The target is an HNH domain-containing protein from the Terrabacteria group, possibly a single domain of it.

Target sequence: MGKAKKQIGTCALCLRENVETTVHHLIPKEMGGALLETANLCIPCHKQVHALYTNEELALRLHTVPLLEDDPQIKKYLVWIKKQPSSKLLKVKKSKERKKKR

Starting minibinder: GLSLNVKVTPYKTKKRYLGMAPVDASIPLKEFEEIVSLVLEELKKNPDAKGFKFEEIVANPVRAKDGKPAVFIIFIFRRDEEDEEEENQ

Modelled complex:
Amino acid sequence: MGKAKKQIGTCALCLRENVETTVHHLIPKEMGGALLETANLCIPCHKQVHALYTNEELALRLHTVPLLEDDPQIKKYLVWIKKQPSSKLLKVKKSKERKKKR
Amino acid sequence: GLSLNVKVTPYKTKKRYLGMAPVDASIPLKEFEEIVSLVLEELKKNPDAKGFKFEEIVANPVRAKDGKPAVFIIFIFRRDEEDEEEENQ
């Protein structure tokens, strides 16, 4: 199983903690953003941003985290993803292991 | 630093082209003129872009990876007399 090298942190868009994150170029690299600011997004958020918008749209008008947060379609998605318990499940598993209940 | 790294791409079913350049937040006029020249040269490499004219410029404040302020400049070009015709549309 190729699960090594996971990046765990807080998603800059949904703010869930202890989730796997990937680097999102706020100006996509294909548009010349390779040396510009990035945001760490959880995998579902990163996929959703690119499912909703083209690289051109992202570069033209959705090129910061606040702009993404304020987008009506992203807002609807964020209501849903913030209810998903992946960060809580990760945290609970870690706590059970540390409690030594075995 | 950010340097003369321009990109050009079609946009909205090839009715427009975007010329794009990240720049430091304060650049000399001469450097801006060089960016314009590079965008036009890159646009001319696209034979589909013949007859496109400058439509507008967008200047999006952004940050470089090192946190320094930058601007992402987007030049928008539109085809002359293409509003009504898109190959049998």

Every structure and binding outcome here is a computed prediction rather than a measurement.

Trial 1 makes the substitution V39S in the binder's helix, where V39 has no steady contact with the target. In the model, V39S appears to compromise binding. S39 makes no contact either, and binder T9 loses touch with target M31. Serine may support the fold less well than hydrophobic valine, an indirect cost. The starting design remains the current lead.

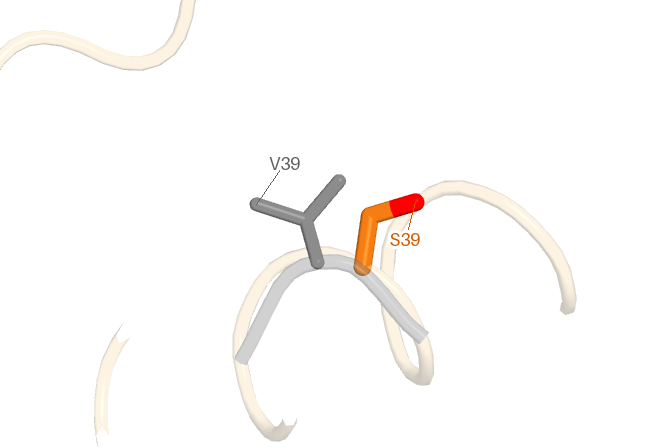
V39S, with the old binder laid onto the new pose, the old side chain gray and the new one orange; target residues, blue in these close-ups, are too distant to appear. Dashes in these pictures mark polar contacts in a single prediction; the text follows the consensus of the predictions, so the two can differ.

Trial 2 tests M20T in the binder's second strand, where M20 rests against target M31. The change increases the binder's predicted affinity. T20 hydrogen-bonds to the backbone of target M31. Elsewhere, binder Y11, V58 and I74 gain contacts with target E30, L60 and A59, respectively, while binder L18 leaves target E56. A short side chain with a hydroxyl probably suits this exposed backbone better than a long, flexible methionine. This variant becomes the current lead.

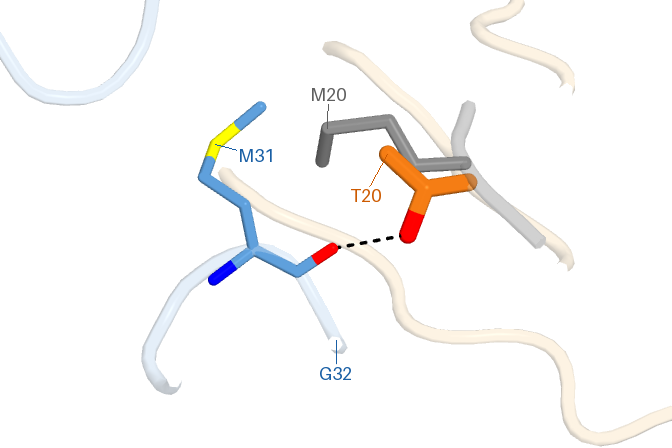
M20T, shown with target M31 and G32.

Trial 3 introduces P10K in the first strand, at a proline with no steady target contact. The variant is predicted to bind far less strongly than the current lead. K10 only grazes target E56, and binder T9 loses target G32. Proline restricts the backbone, so it may hold its neighbors T9 and Y11 in position for binding. The substitution is dropped.

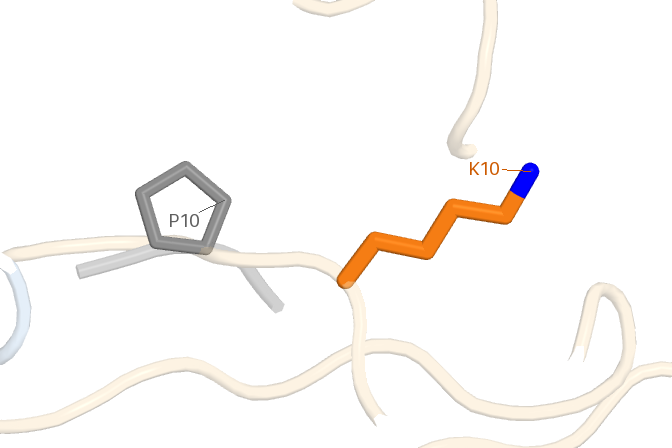
P10K, with the old binder laid onto the new pose and no target residue near enough to draw.

Trial 4 places F52Y in a binder loop, where F52 makes no lasting contact with the target. When it is introduced, predicted binding holds about steady. Y52 also stays off the target, although binder L18 regains target E56. The ring is preserved, and its added hydroxyl has no target partner, which may explain the indifference. The current lead keeps F52.

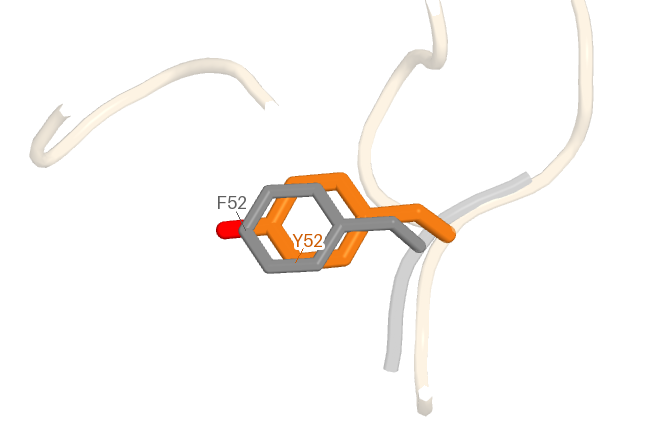
F52Y, with no target residue within drawing range.

Trial 5 makes N60A in the third strand. Binder N60 hydrogen-bonds to the backbone of target A59 and L60, and both touches and hydrogen-bonds to target H63. Owing to N60A, the modeled complex weakens greatly. A60 still touches H63, but the hydrogen bonds are gone, and binder L18 replaces Y11 against target E56. The asparagine amide, able to donate and accept hydrogen bonds, likely anchors the binder at the end of this target helix. N60 stays.

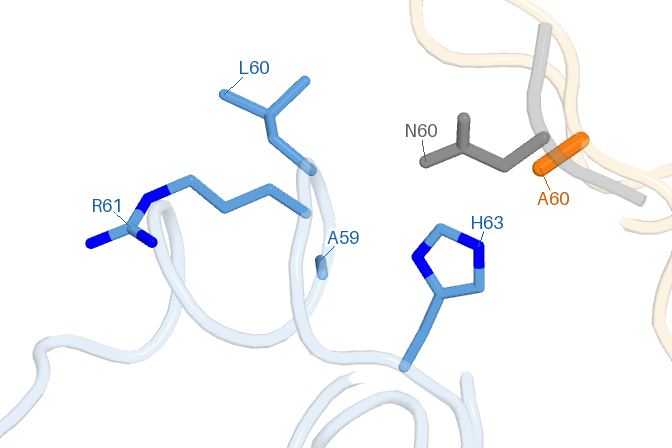
N60A, shown with target A59, L60, R61 and H63.

Trial 6 tests F72N in the fourth strand, where F72 lies against target I27 and L36. The calculation suggests that F72N compromises binding. N72 merely brushes I27, and binder N60 loses its hydrogen bond to target H63, while binder L18 picks up target M31. A small polar amide is probably poor cover for this hydrophobic patch. The current lead is unchanged.

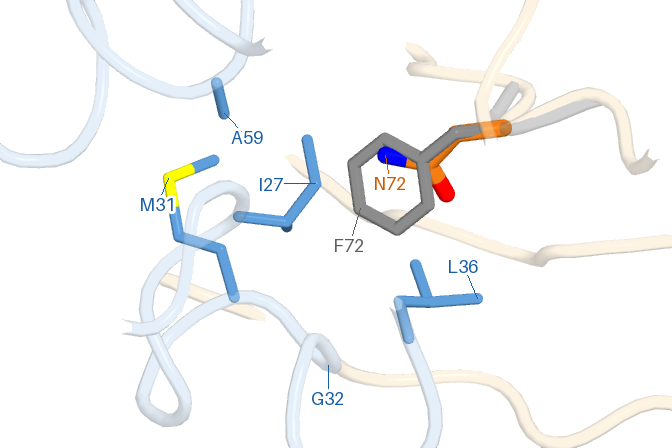
F72N, shown with target I27, M31, G32, L36 and A59.

Trial 7 combines Y11L, L18N and F72L. Binder Y11 touches target E30, M31 and E56 and hydrogen-bonds to N55; binder L18 grazes target E56, and F72 covers target I27 and L36. Together, the changes sharply decrease predicted affinity. L11 has no steady contact, N18 meets M31, and L72 keeps only I27. Binder I76 gains target L60. Losing the reach of both aromatic rings is a plausible cause, though no substitution is isolated, and none is kept.

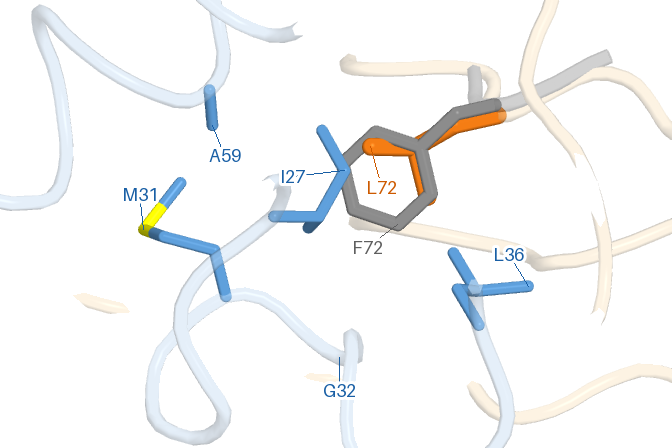
F72L, shown with target I27, M31, G32, L36 and A59.

Trial 8 brings together L18F, S37A and P47A. Binder L18, in the second strand, has only a glancing contact with target E56, while S37 and P47, in the helix, have no steady contacts. The variant is predicted to bind more strongly than the current lead. F18 lies against both target M31 and E56, as binder Y11 gives up E56; neither alanine reaches the target. The broader ring may bridge the two target residues, and alanine may steady the helix, but their contributions cannot be separated. All three are carried forward in the current lead.

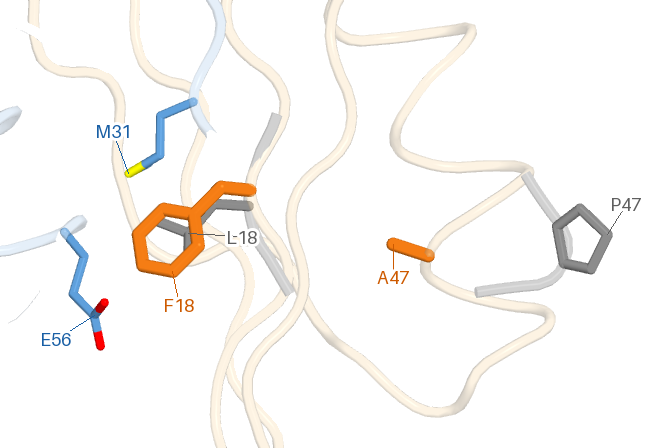
L18F and P47A, shown with target M31 and E56.

Trial 9 makes E87A in the binder's acidic tail, where E87 has no steady target contact. With this substitution, computed binding stays about level. A87 is likewise free of the target, so the missing negative charge seems to matter little. The current lead retains E87.

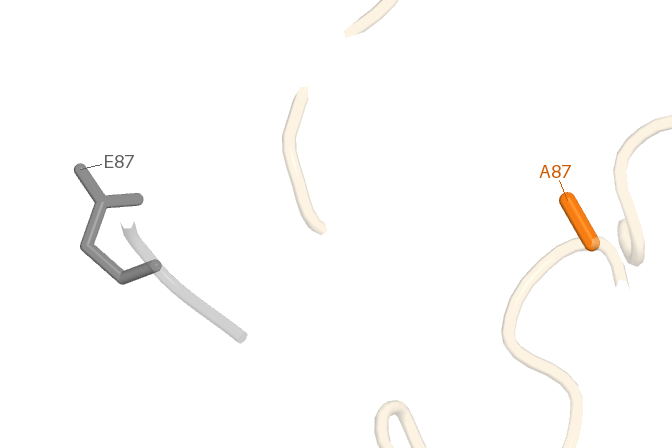
E87A, with the old binder laid onto the new pose and no target residue close enough to show.

Trial 10 combines N60G, K65W and E87Q. Binder N60 bonds to target A59, L60 and H63, and E87 is off the interface. Binder K65, in a loop, touches target L35 and L36, hydrogen-bonds to the A34 backbone and pairs backbone to backbone with L35. With these substitutions, the predicted complex becomes much weaker. G60 loses every contact, W65 keeps only the interactions with L35, and Q87 touches nothing. Binder V62 also loses target I27. Given N60A, removing the amide could explain much of this, though W65 may contribute. The set is discarded.

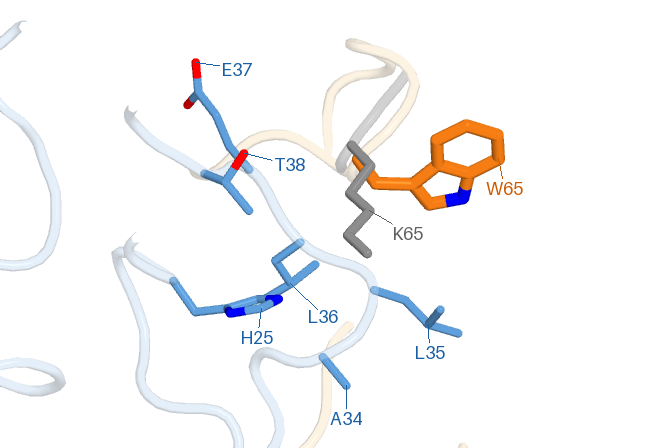
K65W, shown with target H25 and A34 through T38.

Trial 11 tests E87R, reversing the charge of a tail residue that makes no steady target contact. By prediction, E87R appears to be neutral. R87 finds no partner on the target. Together with E87A, this suggests that charge at this position has little bearing on the interface. The current lead stands.

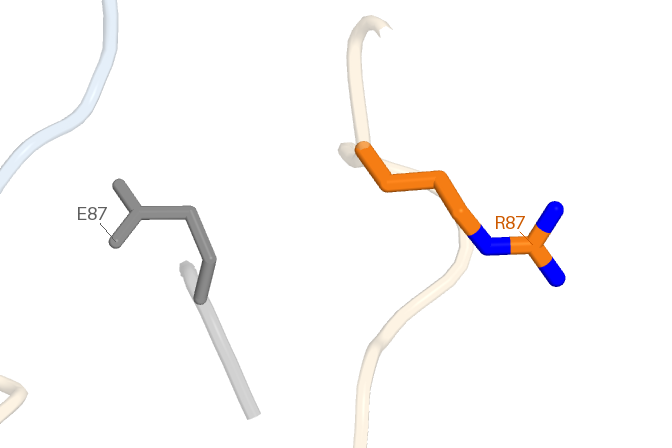
E87R, with the old binder laid onto the new pose and no target residue in range.

Trial 12 makes P61S, A64K and I74W. In the third strand, P61 lightly touches target H63, and A64 skims target L35, L36 and E37; in the fourth, I74 sits against target A59 and L60. The changes greatly reduce the binder's expected affinity. S61 and K64 remain marginal, while W74 adds target M31. However, binder T9 loses M31, and the hydrogen bonds from binder Y11 to target N55 and binder N60 to target A59 disappear. Tryptophan may crowd its neighbors, or losing proline may loosen the strand. None is adopted.

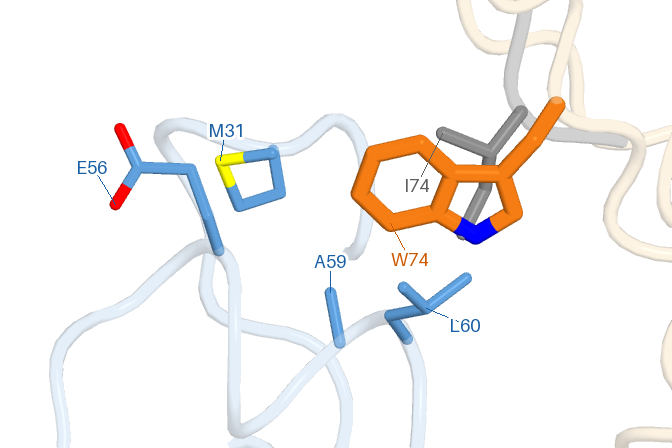
I74W, shown with target M31, E56, A59 and L60.

Trial 13 introduces V62F in the third strand, where V62 nestles against target I27 and L36. This variant is computed to bind much less strongly than the current lead. F62 keeps both contacts and extends to target E37 and H63, but binder N60 loses its hydrogen bonds to target A59, L60 and H63. The ring probably displaces that polar anchor, a cost its extra contact does not repay. V62 is retained.

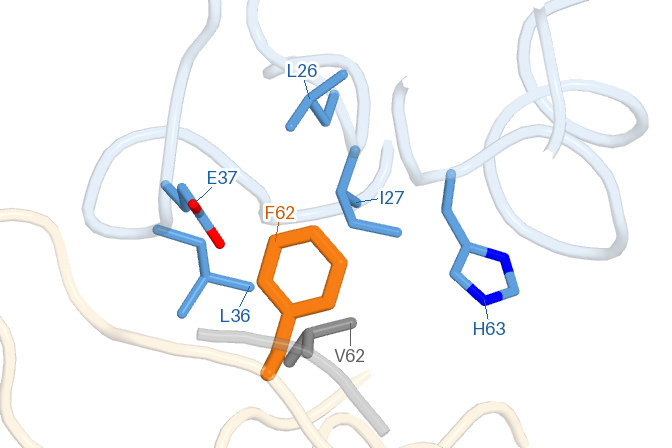
V62F, shown with target L26, I27, L36, E37 and H63.

Trial 14 combines T9I, K65R and I74L. Binder T9, in the first strand, touches target M31 and G32; K65 engages target A34, L35 and L36; and I74 meets target A59 and L60. When these enter the current lead, predicted binding declines steeply. I9 keeps only G32, L74 keeps only L60, and R65 preserves the hydrogen bonds but no longer nestles against the leucines. Binder T20 and F72 gain contact with M31. Small losses of fit may add up, although the blame cannot be assigned. All three are dropped.

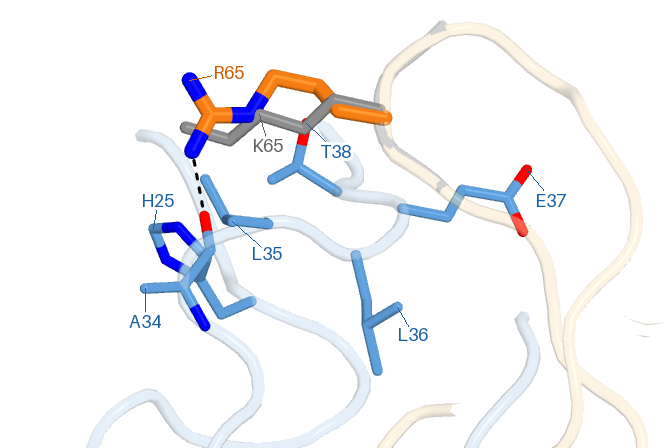
K65R, shown with target H25 and A34 through T38.

Trial 15 tests A64K, K65W and F72S. Binder A64 skims target L35 through E37, K65 holds target A34 through L36, and F72 covers target I27 and L36. Owing to the combination, the modeled complex weakens. K64 stays peripheral, W65 engages only L35, and S72 scarcely reaches I27. Binder N60 loses its bond to target H63, as it does with F72N. That parallel suggests a cost from uncovering the hydrophobic patch, without clearing the other substitutions. The current lead is kept.

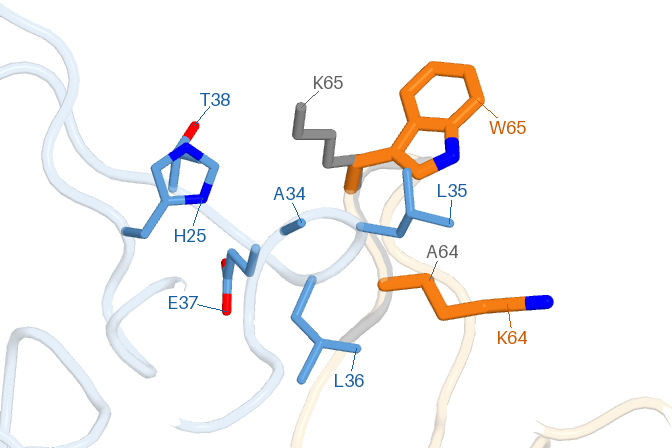
K65W and A64K, shown with target H25 and A34 through T38.

Trial 16 makes N60K, R63Y and F72M. Binder N60 bonds to target A59, L60 and H63, and F72 contacts target I27 and L36. Binder R63, in the third strand, lies against target E37 and shares a backbone hydrogen bond with it. In the prediction, the trio appears to compromise binding. K60 still touches H63 but hydrogen-bonds only to L60, M72 trades L36 for target G32, and Y63 preserves both interactions with E37. Binder V58 loses target L60. Lysine may be an incomplete substitute for the amide, and methionine for the ring. The set is not carried forward.

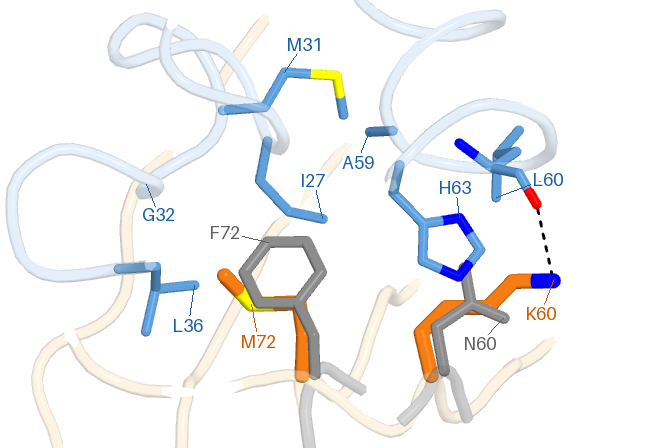
N60K and F72M, shown with target I27, M31, G32, L36, A59, L60 and H63.

Trial 17 combines F18K, V58L and R63Y. Binder F18 spans target M31 and E56, V58 in the third strand touches target L60, and R63 pairs with target E37. These changes lower predicted affinity by a large margin. K18 forms a salt bridge with E56 but leaves M31, L58 only brushes L60, and Y63 keeps its hold on E37. Binder Y11 loses target E30 and N55, and binder I74 loses target A59. An exposed salt bridge may be poor compensation for so much lost fit, though no substitution is tested alone. The current lead is unchanged.

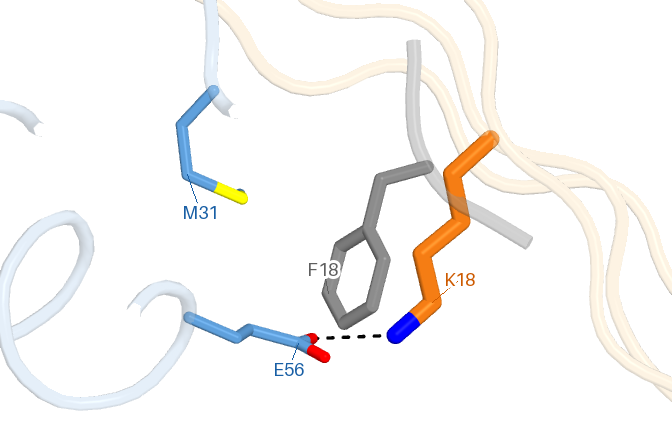
F18K, shown with target M31 and E56.

Trial 18 tests K65S, at the loop lysine that touches target L35 and L36 and hydrogen-bonds to the backbone of A34 and L35. The variant is predicted to bind about as strongly as the current lead. S65 gives up the A34 bond and the nonpolar contacts, but keeps the backbone pairing and adds a hydrogen bond to the L35 backbone. That exchange seems to balance out, so lysine itself looks dispensable. The current lead keeps K65.

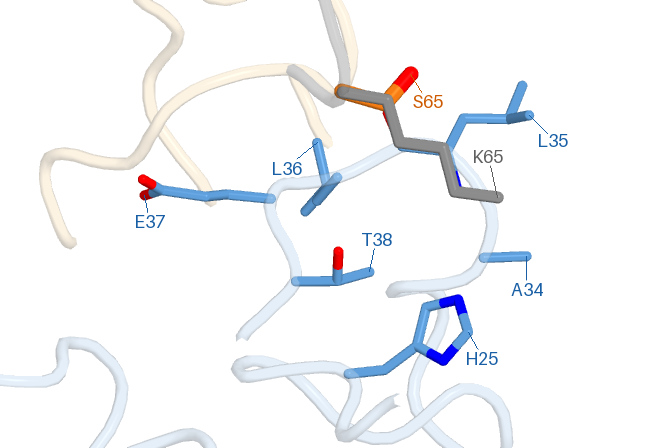
K65S, shown with target H25 and A34 through T38.

Trial 19 introduces F72W, at the ring that covers target I27 and L36. With it, computed binding falls sharply. W72 keeps those contacts, spreads to target M31, A59 and L60, and hydrogen-bonds to the M31 backbone. Meanwhile, binder T9 loses M31, binder I74 loses A59, and binder Y11 loses its bond to target N55, though it regains target E56. The larger ring probably intrudes on space its neighbors use, so phenylalanine seems the best fit among the residues tried. F72 stays.

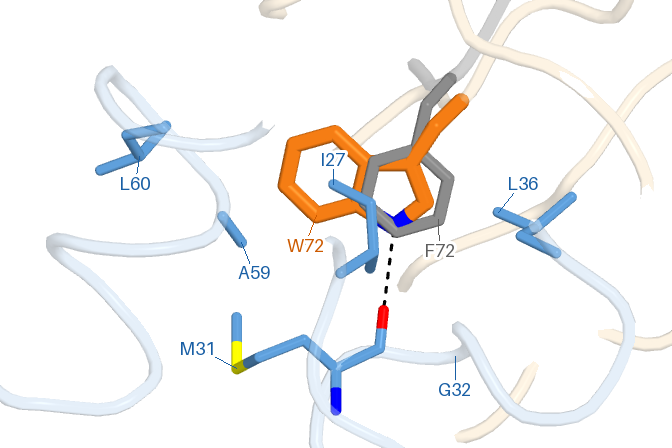
F72W, shown with target I27, M31, G32, L36, A59 and L60.

The best design overall comes from trial 8 and carries L18F, M20T, S37A and P47A. It is predicted to bind far better than the starting design, with a confidently modeled interface.

Final sequence: GLSLNVKVTPYKTKKRYFGTAPVDASIPLKEFEEIVALVLEELKKNADAKGFKFEEIVANPVRAKDGKPAVFIIFIFRRDEEDEEEENQ

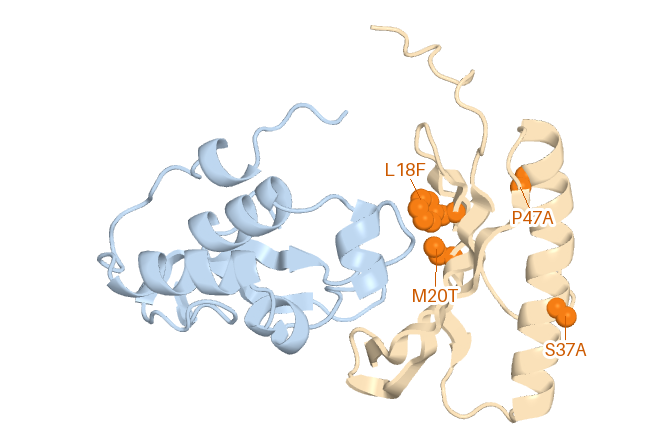
The final complex, with the target pale blue, the binder pale orange and the side chains that differ from the start as orange spheres.

For this target, the predictions favor a binder whose strands combine closely fitted hydrophobic side chains with hydrogen bonds to exposed target backbone. Binder position 60 is best served by asparagine, which engages target A59, L60 and H63, and position 20 by threonine, which bonds to target M31. Target I27 and L36 suit a compact valine at binder position 62 and phenylalanine at 72. The backbone at binder positions 63 and 65 pairs with target E37 and L35, and serine can replace lysine at 65.

With less certainty, since they change only in combinations, the models favor binder T9, Y11 and F18 around target M31, and binder V58 and I74 against target L60. Binder P10 and V39 are worth preserving despite lacking steady target contacts, whereas positions 52 and 87 tolerate the substitutions tried. The predictions argue against removing the amide at 60, placing a small polar residue at 72, or enlarging 62 or 72, where extra contacts come at the expense of neighboring hydrogen bonds.